Mutating a minibinder against an N-acetyltransferase domain

The target was an N-acetyltransferase domain-containing protein, and the binder was a 70-residue minibinder. The site combined strands, helices and loops of the target, mixing aromatic and aliphatic side chains with charged ones.

Target sequence: MKLEEIQIRETSVNDFADIMEVEKTAFGYDKEAELVADLLKDPSAEPRLSLLARYNGKAVGHILFTKVEIEGAAIQPLIHILAPLAVIPDFQKQGIGGLLIRKGIQMLKEKGTKLVFVLGHKEYYPRHGFIQNAQGMGYPTPYPYPTPAEYAEYWMIQALTDEELAKGRIKCADALFKPEHWRE

Starting binder: QPEWTSFRAFILFMRLDRELREFERGPGSPEAIERVRRLARRLRARNPDGSPEVRELFRRAEEFLARQSQ

In silico complex, binder last:
């Protein structure tokens, strides 16, 4: 597989089945795909950015950025959270995740996004421009999922502008708070 | 390096770690032991080559579960 042969494009409604298959295959069960399906139709997640990576026509990776808000801020800057990133097992560890992240960040910046958050692996995301401990920078983890101090390095932020922005707790899309996504 | 990230999956990862830390402080309930077993199996099966932290978490979970069967 040559990385330059990976094509990354913003998804449309016609890509839904491919998104579901990538998410199910990458995570190995249906629960993540079900959450993504809800996020793709959730008005509170708009504007969103959904990208598919393809190799020889095969969907091999997916990334989704959804809108977040700063609780209590009178003016809401455009802010996104990265959730999820998925690469199917046979294509992992070959740089596709990094391509999806870099392309997504570039497109978000062009659309005026000011901040991007991720709750994820603390040694992976700094390689792609994220800074650990967003809570210490004035952005506590999303309610109702506070991150204890021992996990502060997993809640990360990337600023896409030099602007000074309001601080506060992050509120994610409504679908992320549906109880059925957290039941076994 | 892991090439998956999900807000849901990571919250479940932190819950598993918290459960194991609680057991280090004292005995847990049978329900807590079963939660650890189910979470560890699900997360491991879907991320066998995860980050060093994830692999260590699974090692701790397996060691804990082995002691419970004695």
């Amino acid at each position: 597989m040559k990385l330059e042969e990976i094509q990354i494009r913003e998804t449309s409604v016609n890509d839904f089945a491919d998104i579901m298959e990538v998410e199910k295959t990458a995570f190995g069960y249906d629960k993540e795909a079900e959450l993504v399906a809800d996020l793709l139709k959730d008005p509170s997640a708009e504007p969103r950015l959904s990208l598919l990576a393809r190799y020889n026509g095969k969907a091999v990776g997916h990334i989704l950025f959804t809108k977040v808000e700063i609780e209590g801020a009178a003016i809401q800057p455009l802010i996104h959270i990265l959730a999820p990133l998925a690469v199917i097992p046979d294509f992992q560890k070959q740089g596709i995740g990094g391509l999806l992240i870099r392309k997504g960040i570039q497109m978000l910046k062009e659309k005026g996004t000011k901040l991007v958050f991720v709750l994820g692996h603390k040694e992976y995301y700094p390689r792609h421009g994220f800074i650990q401990n967003a809570q210490g920078m004035g952005y506590p983890t999303p309610y109702p999922y506070p991150t204890p101090a021992e996990y502060a390095e997993y809640w990360m932020i990337q600023a896409l502008t030099d602007e000074e922005l309001a601080k506060g707790r992050i509120k994610c899309a409504d679908a992320l708070f549906k109880p059925e996504h957290w039941r076994e | 390096q892991p090439e998956w990230t999900s807000f849901r999956a990571f919250i479940l990862f932190m819950r598993l770690d918290r459960e194991l830390r609680e057991f280090e402080r004292g005995p847990g309930s049978p329900e807590a032991i079963e939660r650890v077993r189910r979470l560890a199996r699900r997360l491991r099966a879907r991320n066998p080559d995860g980050s060093p932290e994830v692999r260590e978490l699974f090692r701790r979970a397996e060691e804990f579960l082995a002691r419970q069967s004695q």

The binder's N-terminal loop made backbone hydrogen bonds with target strand residues L85 and V87. Its first helix lay against target L119, Y145, Y151 and W182, while its second reached target Y29 and E184. Every structure and outcome here reflects a computed view of the interface, with nothing measured in a laboratory. Each trial mutated the best design so far, called the parent.

1. F10→M altered a first-helix residue that rested against target L119, G120 and Y154. Engineered into the parent, the mutation was predicted to preserve binding, and it was not kept. Methionine retained those neighbours and added target H121, suggesting that a flexible nonpolar chain could stand in for the ring in this design.

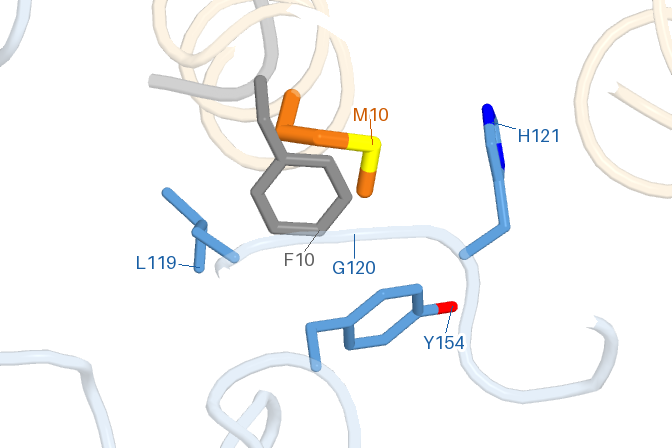
F10→M beside target L119, G120, H121 and Y154, with the old side chain gray, the new one orange and target residues blue. These views use one predicted model apiece and draw its polar contacts as dashes; the text goes by what most predictions agree on, which may be fewer bonds.

2. R38→Q replaced a second-helix arginine that touched target E184. The mutation was likely a wash for predicted binding, so the parent stayed. The glutamine could not be placed with confidence, but the arginine's contact appeared to contribute little.

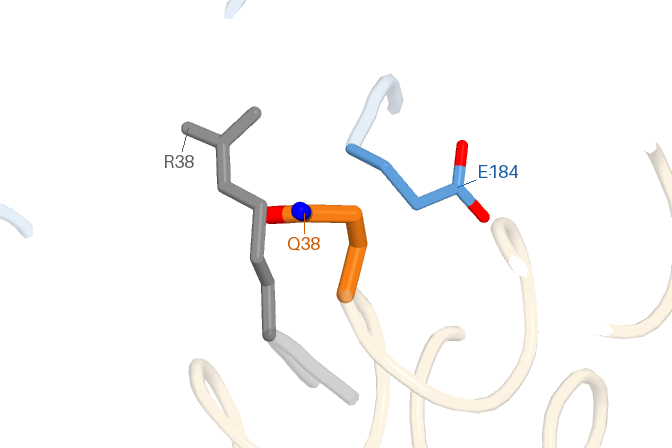
R38→Q with target E184.

3. M14→F, R42→E and R46→Y were made together. In the first helix, binder M14 touched target Y151; in the second, R42 formed a salt bridge with target E184, and R46 lay against target Y29. Predicted binding improved greatly, and this design became the parent. Binder F14 reached target L119, T147 and P148 as well as Y151. Binder E42 hydrogen-bonded to target Y29, while Y46 met target F27, Y29 and E32, hydrogen-bonding to the last. The new rings plausibly covered nonpolar surface more fully, though no single mutation could be credited.

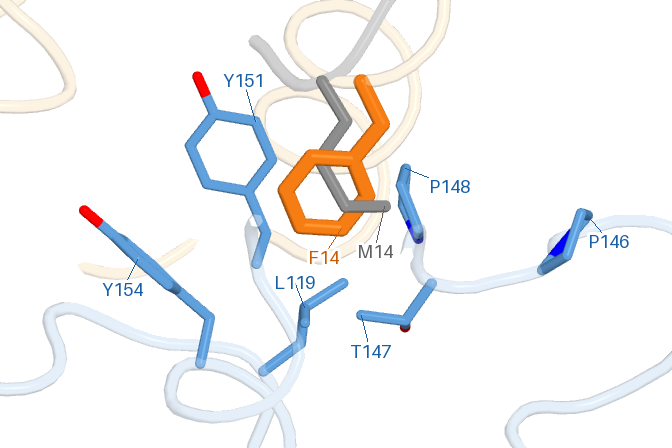
M14→F among target L119, T147, P148 and Y151.

4. Q1→G removed the binder's first side chain, which lay against target E123 and Y124. Once it was made, the modelled interaction was about as strong as in the parent, which was retained. Glycine formed a backbone hydrogen bond with target Q92, so the terminus seemed able to trade one contact for another.

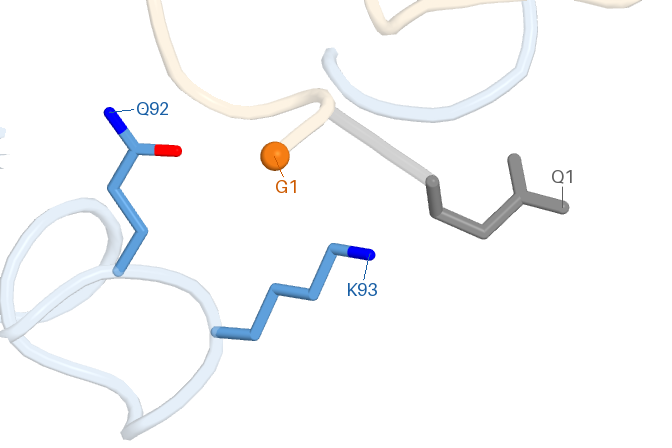
Q1→G near target Q92 and K93, with the old binder laid onto the new pose.

5. R21→K exchanged basic residues where the first helix touched target E150. The binder bearing it was expected to engage the target about as tightly as the parent, and was set aside. Lysine made no lasting target contact, implying that the arginine's was dispensable here.

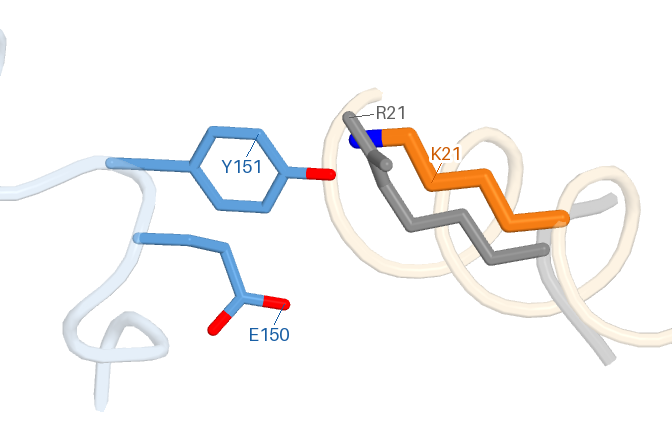
R21→K near target E150 and Y151.

6. T5→I, L12→W and V54→D changed the N-terminal loop, first helix and third helix, respectively. Binder T5 hydrogen-bonded to the backbones of target L85 and L119 and touched Y125; binder L12 met target W182, and V54 had no stable partner. Built into the parent, the mutations sharply loosened predicted binding and were discarded. Isoleucine kept the bond to target L85 but lost that to L119, tryptophan added target Y29, and aspartate only grazed target H121. Losing the threonine hydroxyl or placing charge at a formerly nonpolar position might have been responsible.

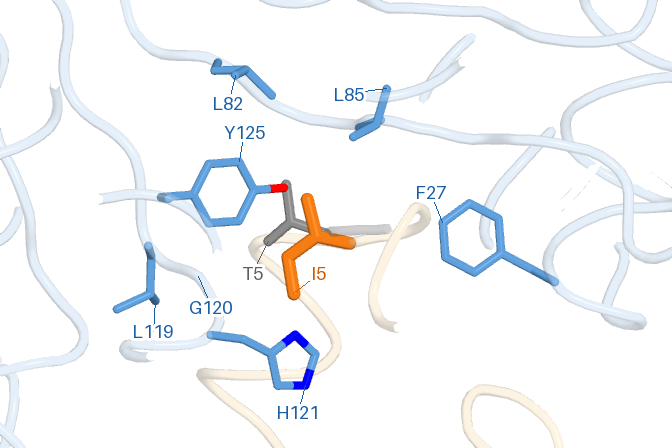
T5→I among target L85, L119, G120, H121 and Y125.

7. Q1→W, S6→D and Y46→K were combined. Binder Q1 touched target E123 and Y124, while loop residue S6 and helical Y46 each contacted target F27 and hydrogen-bonded to E32. By prediction, the set was a major setback, and it was dropped. Tryptophan retained only target E123, and aspartate put negative charge beside target E32. Lysine formed a salt bridge with that glutamate but gave up the packing on target F27 and Y29. Repulsion and lost aromatic contact were both plausible causes.

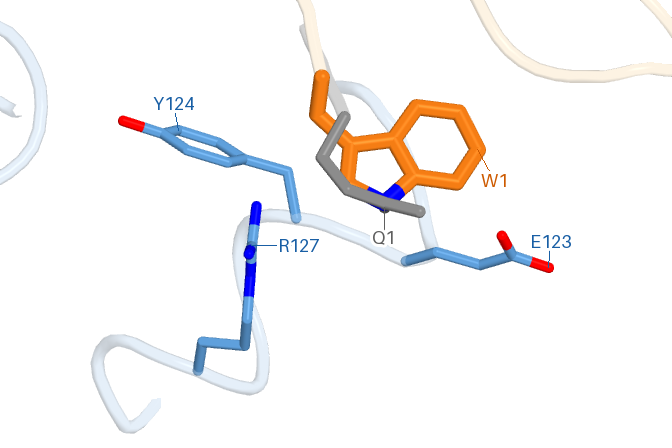
Q1→W near target E123, Y124 and R127.

8. D17→W replaced a first-helix aspartate that touched target Y151 and sat near the like charge of target E150. Computed binding improved, and the mutant became the parent. Tryptophan lay across target P148, E150 and Y151. It probably helped by relieving repulsion and offering a broad ring to this loop's proline and tyrosine.

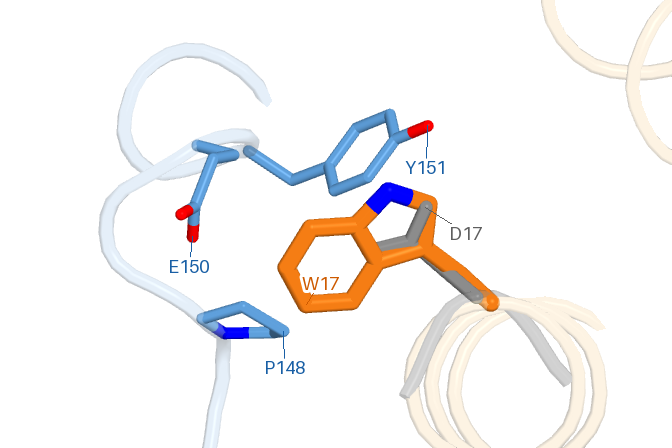
D17→W beside target P148, E150 and Y151.

9. T5→N came with E19→A and E53→A. Binder T5 contacted target L85, L119 and Y125; first-helix E19 had no regular partner, and third-helix E53 formed a salt bridge with target K122. With these mutations made, the modelled interaction was severely undermined, and the parent stood. Asparagine kept threonine's contacts, but binder A53 lost the salt bridge, and binder P2, E3 and W4 lost backbone hydrogen bonds to target H121 or Y125. Either kind of loss could have contributed.

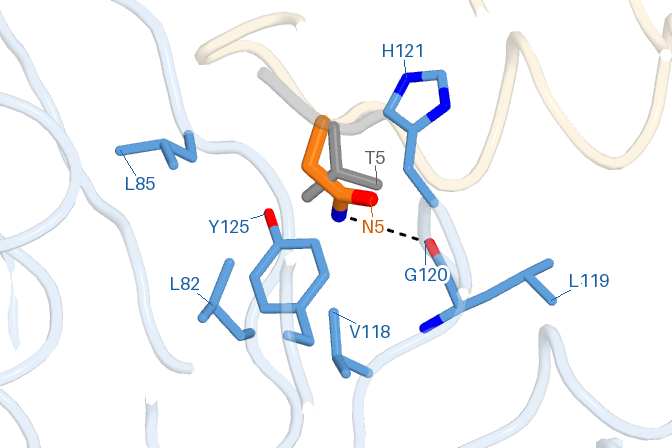
T5→N among target L85, L119, H121 and Y125.

10. Q1→G and T5→N were joined by the reversion W17→D. The glutamine had touched target E123 and Y124, the threonine target L85, L119 and Y125, and the tryptophan target P148, E150 and Y151. This binder was predicted to engage the target less tightly than the parent and was not kept. Glycine made only glancing contacts, while asparagine again held threonine's partners. Aspartate hydrogen-bonded to target Y151 but no longer covered P148 or E150. That loss fitted trial 8, although the loop mutations might have shared the cost.

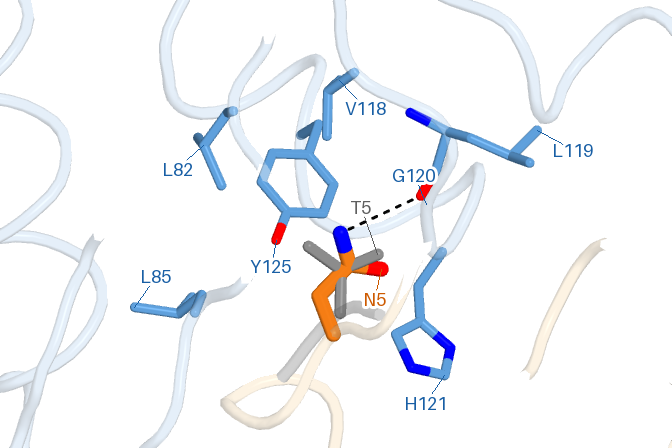
T5→N with target L82, L85, L119 and Y125.

11. P2→V, F7→L and R21→K were introduced together. Binder P2, in the loop, made a backbone hydrogen bond with target H121, and R21 now formed a salt bridge with target E150. First-helix F7 nestled among target I81, L119, P142, Y145, L176 and W182. Engineered into the parent, the mutations greatly loosened predicted binding and were rejected. Valine lost the hydrogen bond, lysine lost the salt bridge, and leucine reached only target L119 and L176. An underfilled hydrophobic pocket was a reasonable explanation, though F7→L was not tested alone.

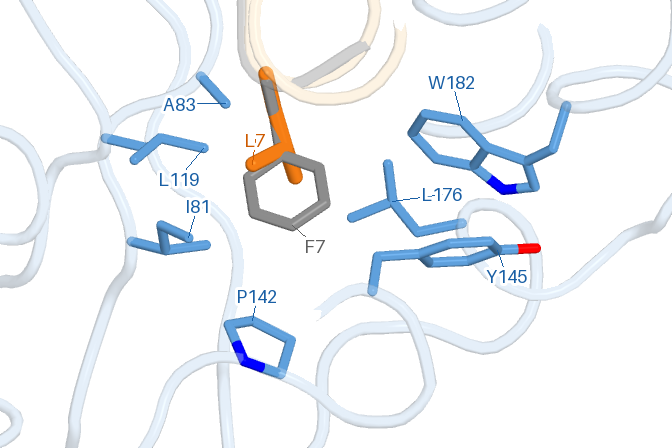
F7→L among target I81, L119, P142, Y145, L176 and W182.

12. E3→Q, F13→M and E42→K spanned the loop and first two helices. Binder E3 hydrogen-bonded to the backbones of target K93 and G97, F13 touched target Y151, and E42 contacted target Y29 and E184. The combination was likely a large setback for computed affinity, so the parent remained. Glutamine lost both of those bonds, and methionine had no persistent contact. Lysine left target Y29 for a salt bridge with E184 and a bond to the W182 backbone. Backbone amides often bind carboxylates well, so neutralizing binder E3 may have mattered, but its effect was not isolated.

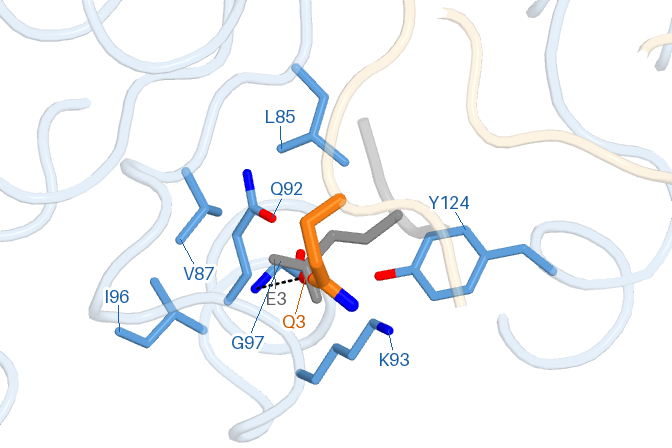
E3→Q near target V87, Q92, K93 and G97.

13. F10→M was tried in the current parent, where the ring touched target L119, G120, H121 and Y154. Predicted binding deteriorated steeply, and phenylalanine stayed. Methionine kept only target L119 and Y154, and the binder's loop lost backbone bonds to target H121 and Y125. Since the same mutation was neutral in trial 1, the intervening changes had perhaps produced a pose that depended more on the rigid ring.

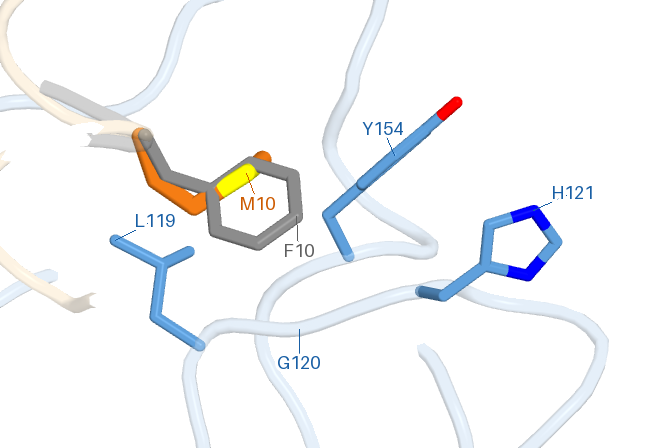
F10→M beside target L119, G120, H121 and Y154.

14. T5→N was made alone, at the loop residue contacting target L85, L119 and Y125. Once it was in place, the modelled interaction was weakened, and the mutation was dropped. Asparagine held target L85 and Y125 but lost the hydrogen bond to L119. That bond had survived in trials 9 and 10, so its loss was an incomplete explanation. Threonine's compact shape and hydroxyl together may have suited this spot better than asparagine or isoleucine did.

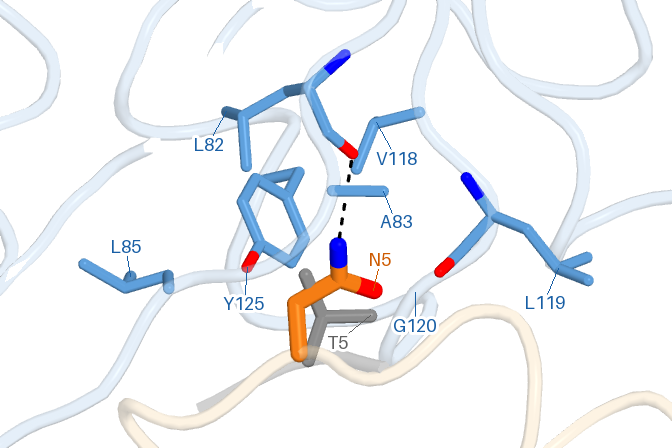
T5→N beside target L85, V118, L119 and Y125.

15. W4→H shrank a loop residue that touched target F27 and H121 and bonded to the latter through its backbone. The resulting binder was expected to engage the target about as tightly as the parent, which was retained. Histidine kept target F27 and hydrogen-bonded to Q92, possibly offsetting the lost H121 contacts.

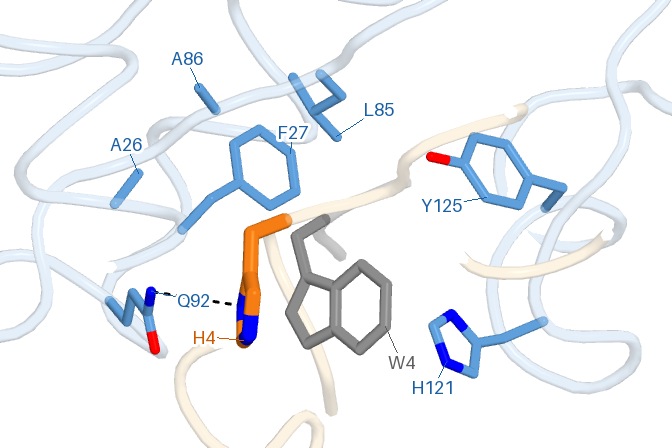
W4→H near target F27, Q92 and H121.

16. R8→F replaced a first-helix arginine that lay against target K31 and W182 and hydrogen-bonded to the backbones of H181 and R183. Introduced into the parent, it loosened predicted binding by a wide margin and was discarded. Phenylalanine contacted target L35, L176, H181 and W182, but this packing apparently could not replace the arginine's hydrogen bonds.

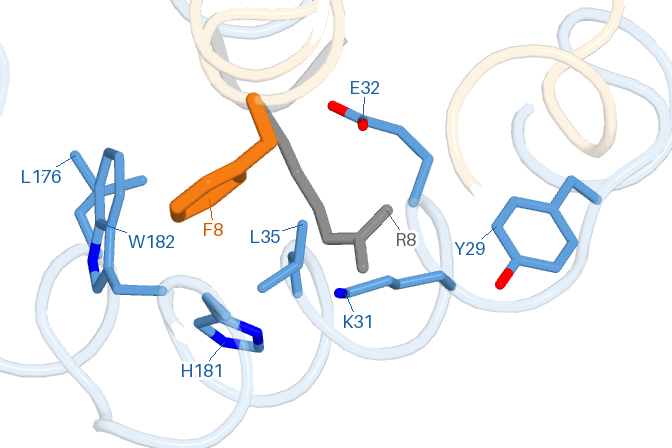
R8→F among target K31, L35, L176, H181 and W182.

17. F14→Q put an amide where the first helix met target L119, T147, P148 and Y151. The mutation was predicted to be a severe setback and was not kept. Glutamine's position was uncertain, so its contacts offered no explanation. A preference for a large nonpolar side chain would fit both this result and trial 3.

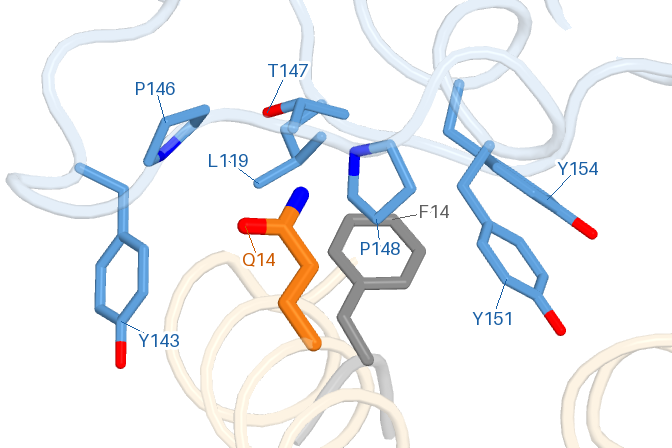
F14→Q among target L119, T147, P148 and Y151.

The best design came from trial 8 and carried M14→F, D17→W, R42→E and R46→Y. Its predicted binding was far better than that of the starting binder, and its interface was modelled with confidence.

Final binder: QPEWTSFRAFILFFRLWRELREFERGPGSPEAIERVRRLARELRAYNPDGSPEVRELFRRAEEFLARQSQ

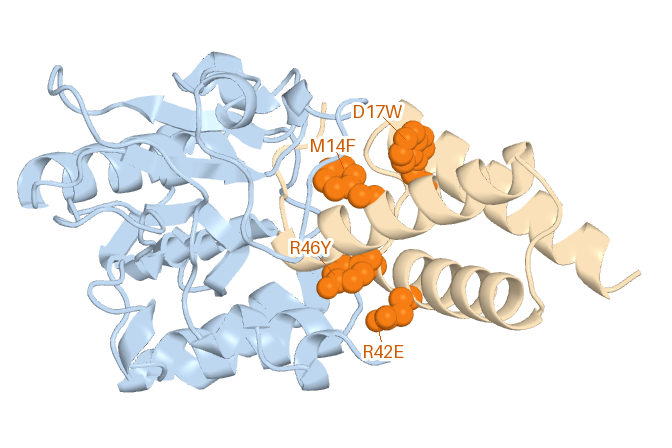
The final complex, with the target pale blue, the binder pale orange and side chains that differ from the start as orange spheres.

The predictions favored an aromatic face on the binder's first helix, with F10, F14 and W17 covering target L119 and the stretch from T147 to Y154. They also favored hydrogen bond donors facing target backbone, namely threonine at binder position 5 and arginine at 8. Single mutations supported each of these choices, although the need for F10 depended on the parent. Evidence for binder F7 in the hydrophobic pocket, E3 beside target K93 and G97, E42 and Y46 around target Y29, and E53 opposite target K122 came only from combined mutations. Binder positions 1, 4, 21 and 38 tolerated the single substitutions tried. The predictions argued against shrinking the rings at binder positions 7, 10 and 14, trading hydrogen bonds to target backbone for hydrophobic bulk and, more tentatively, placing acidic side chains beside target E32 or E150.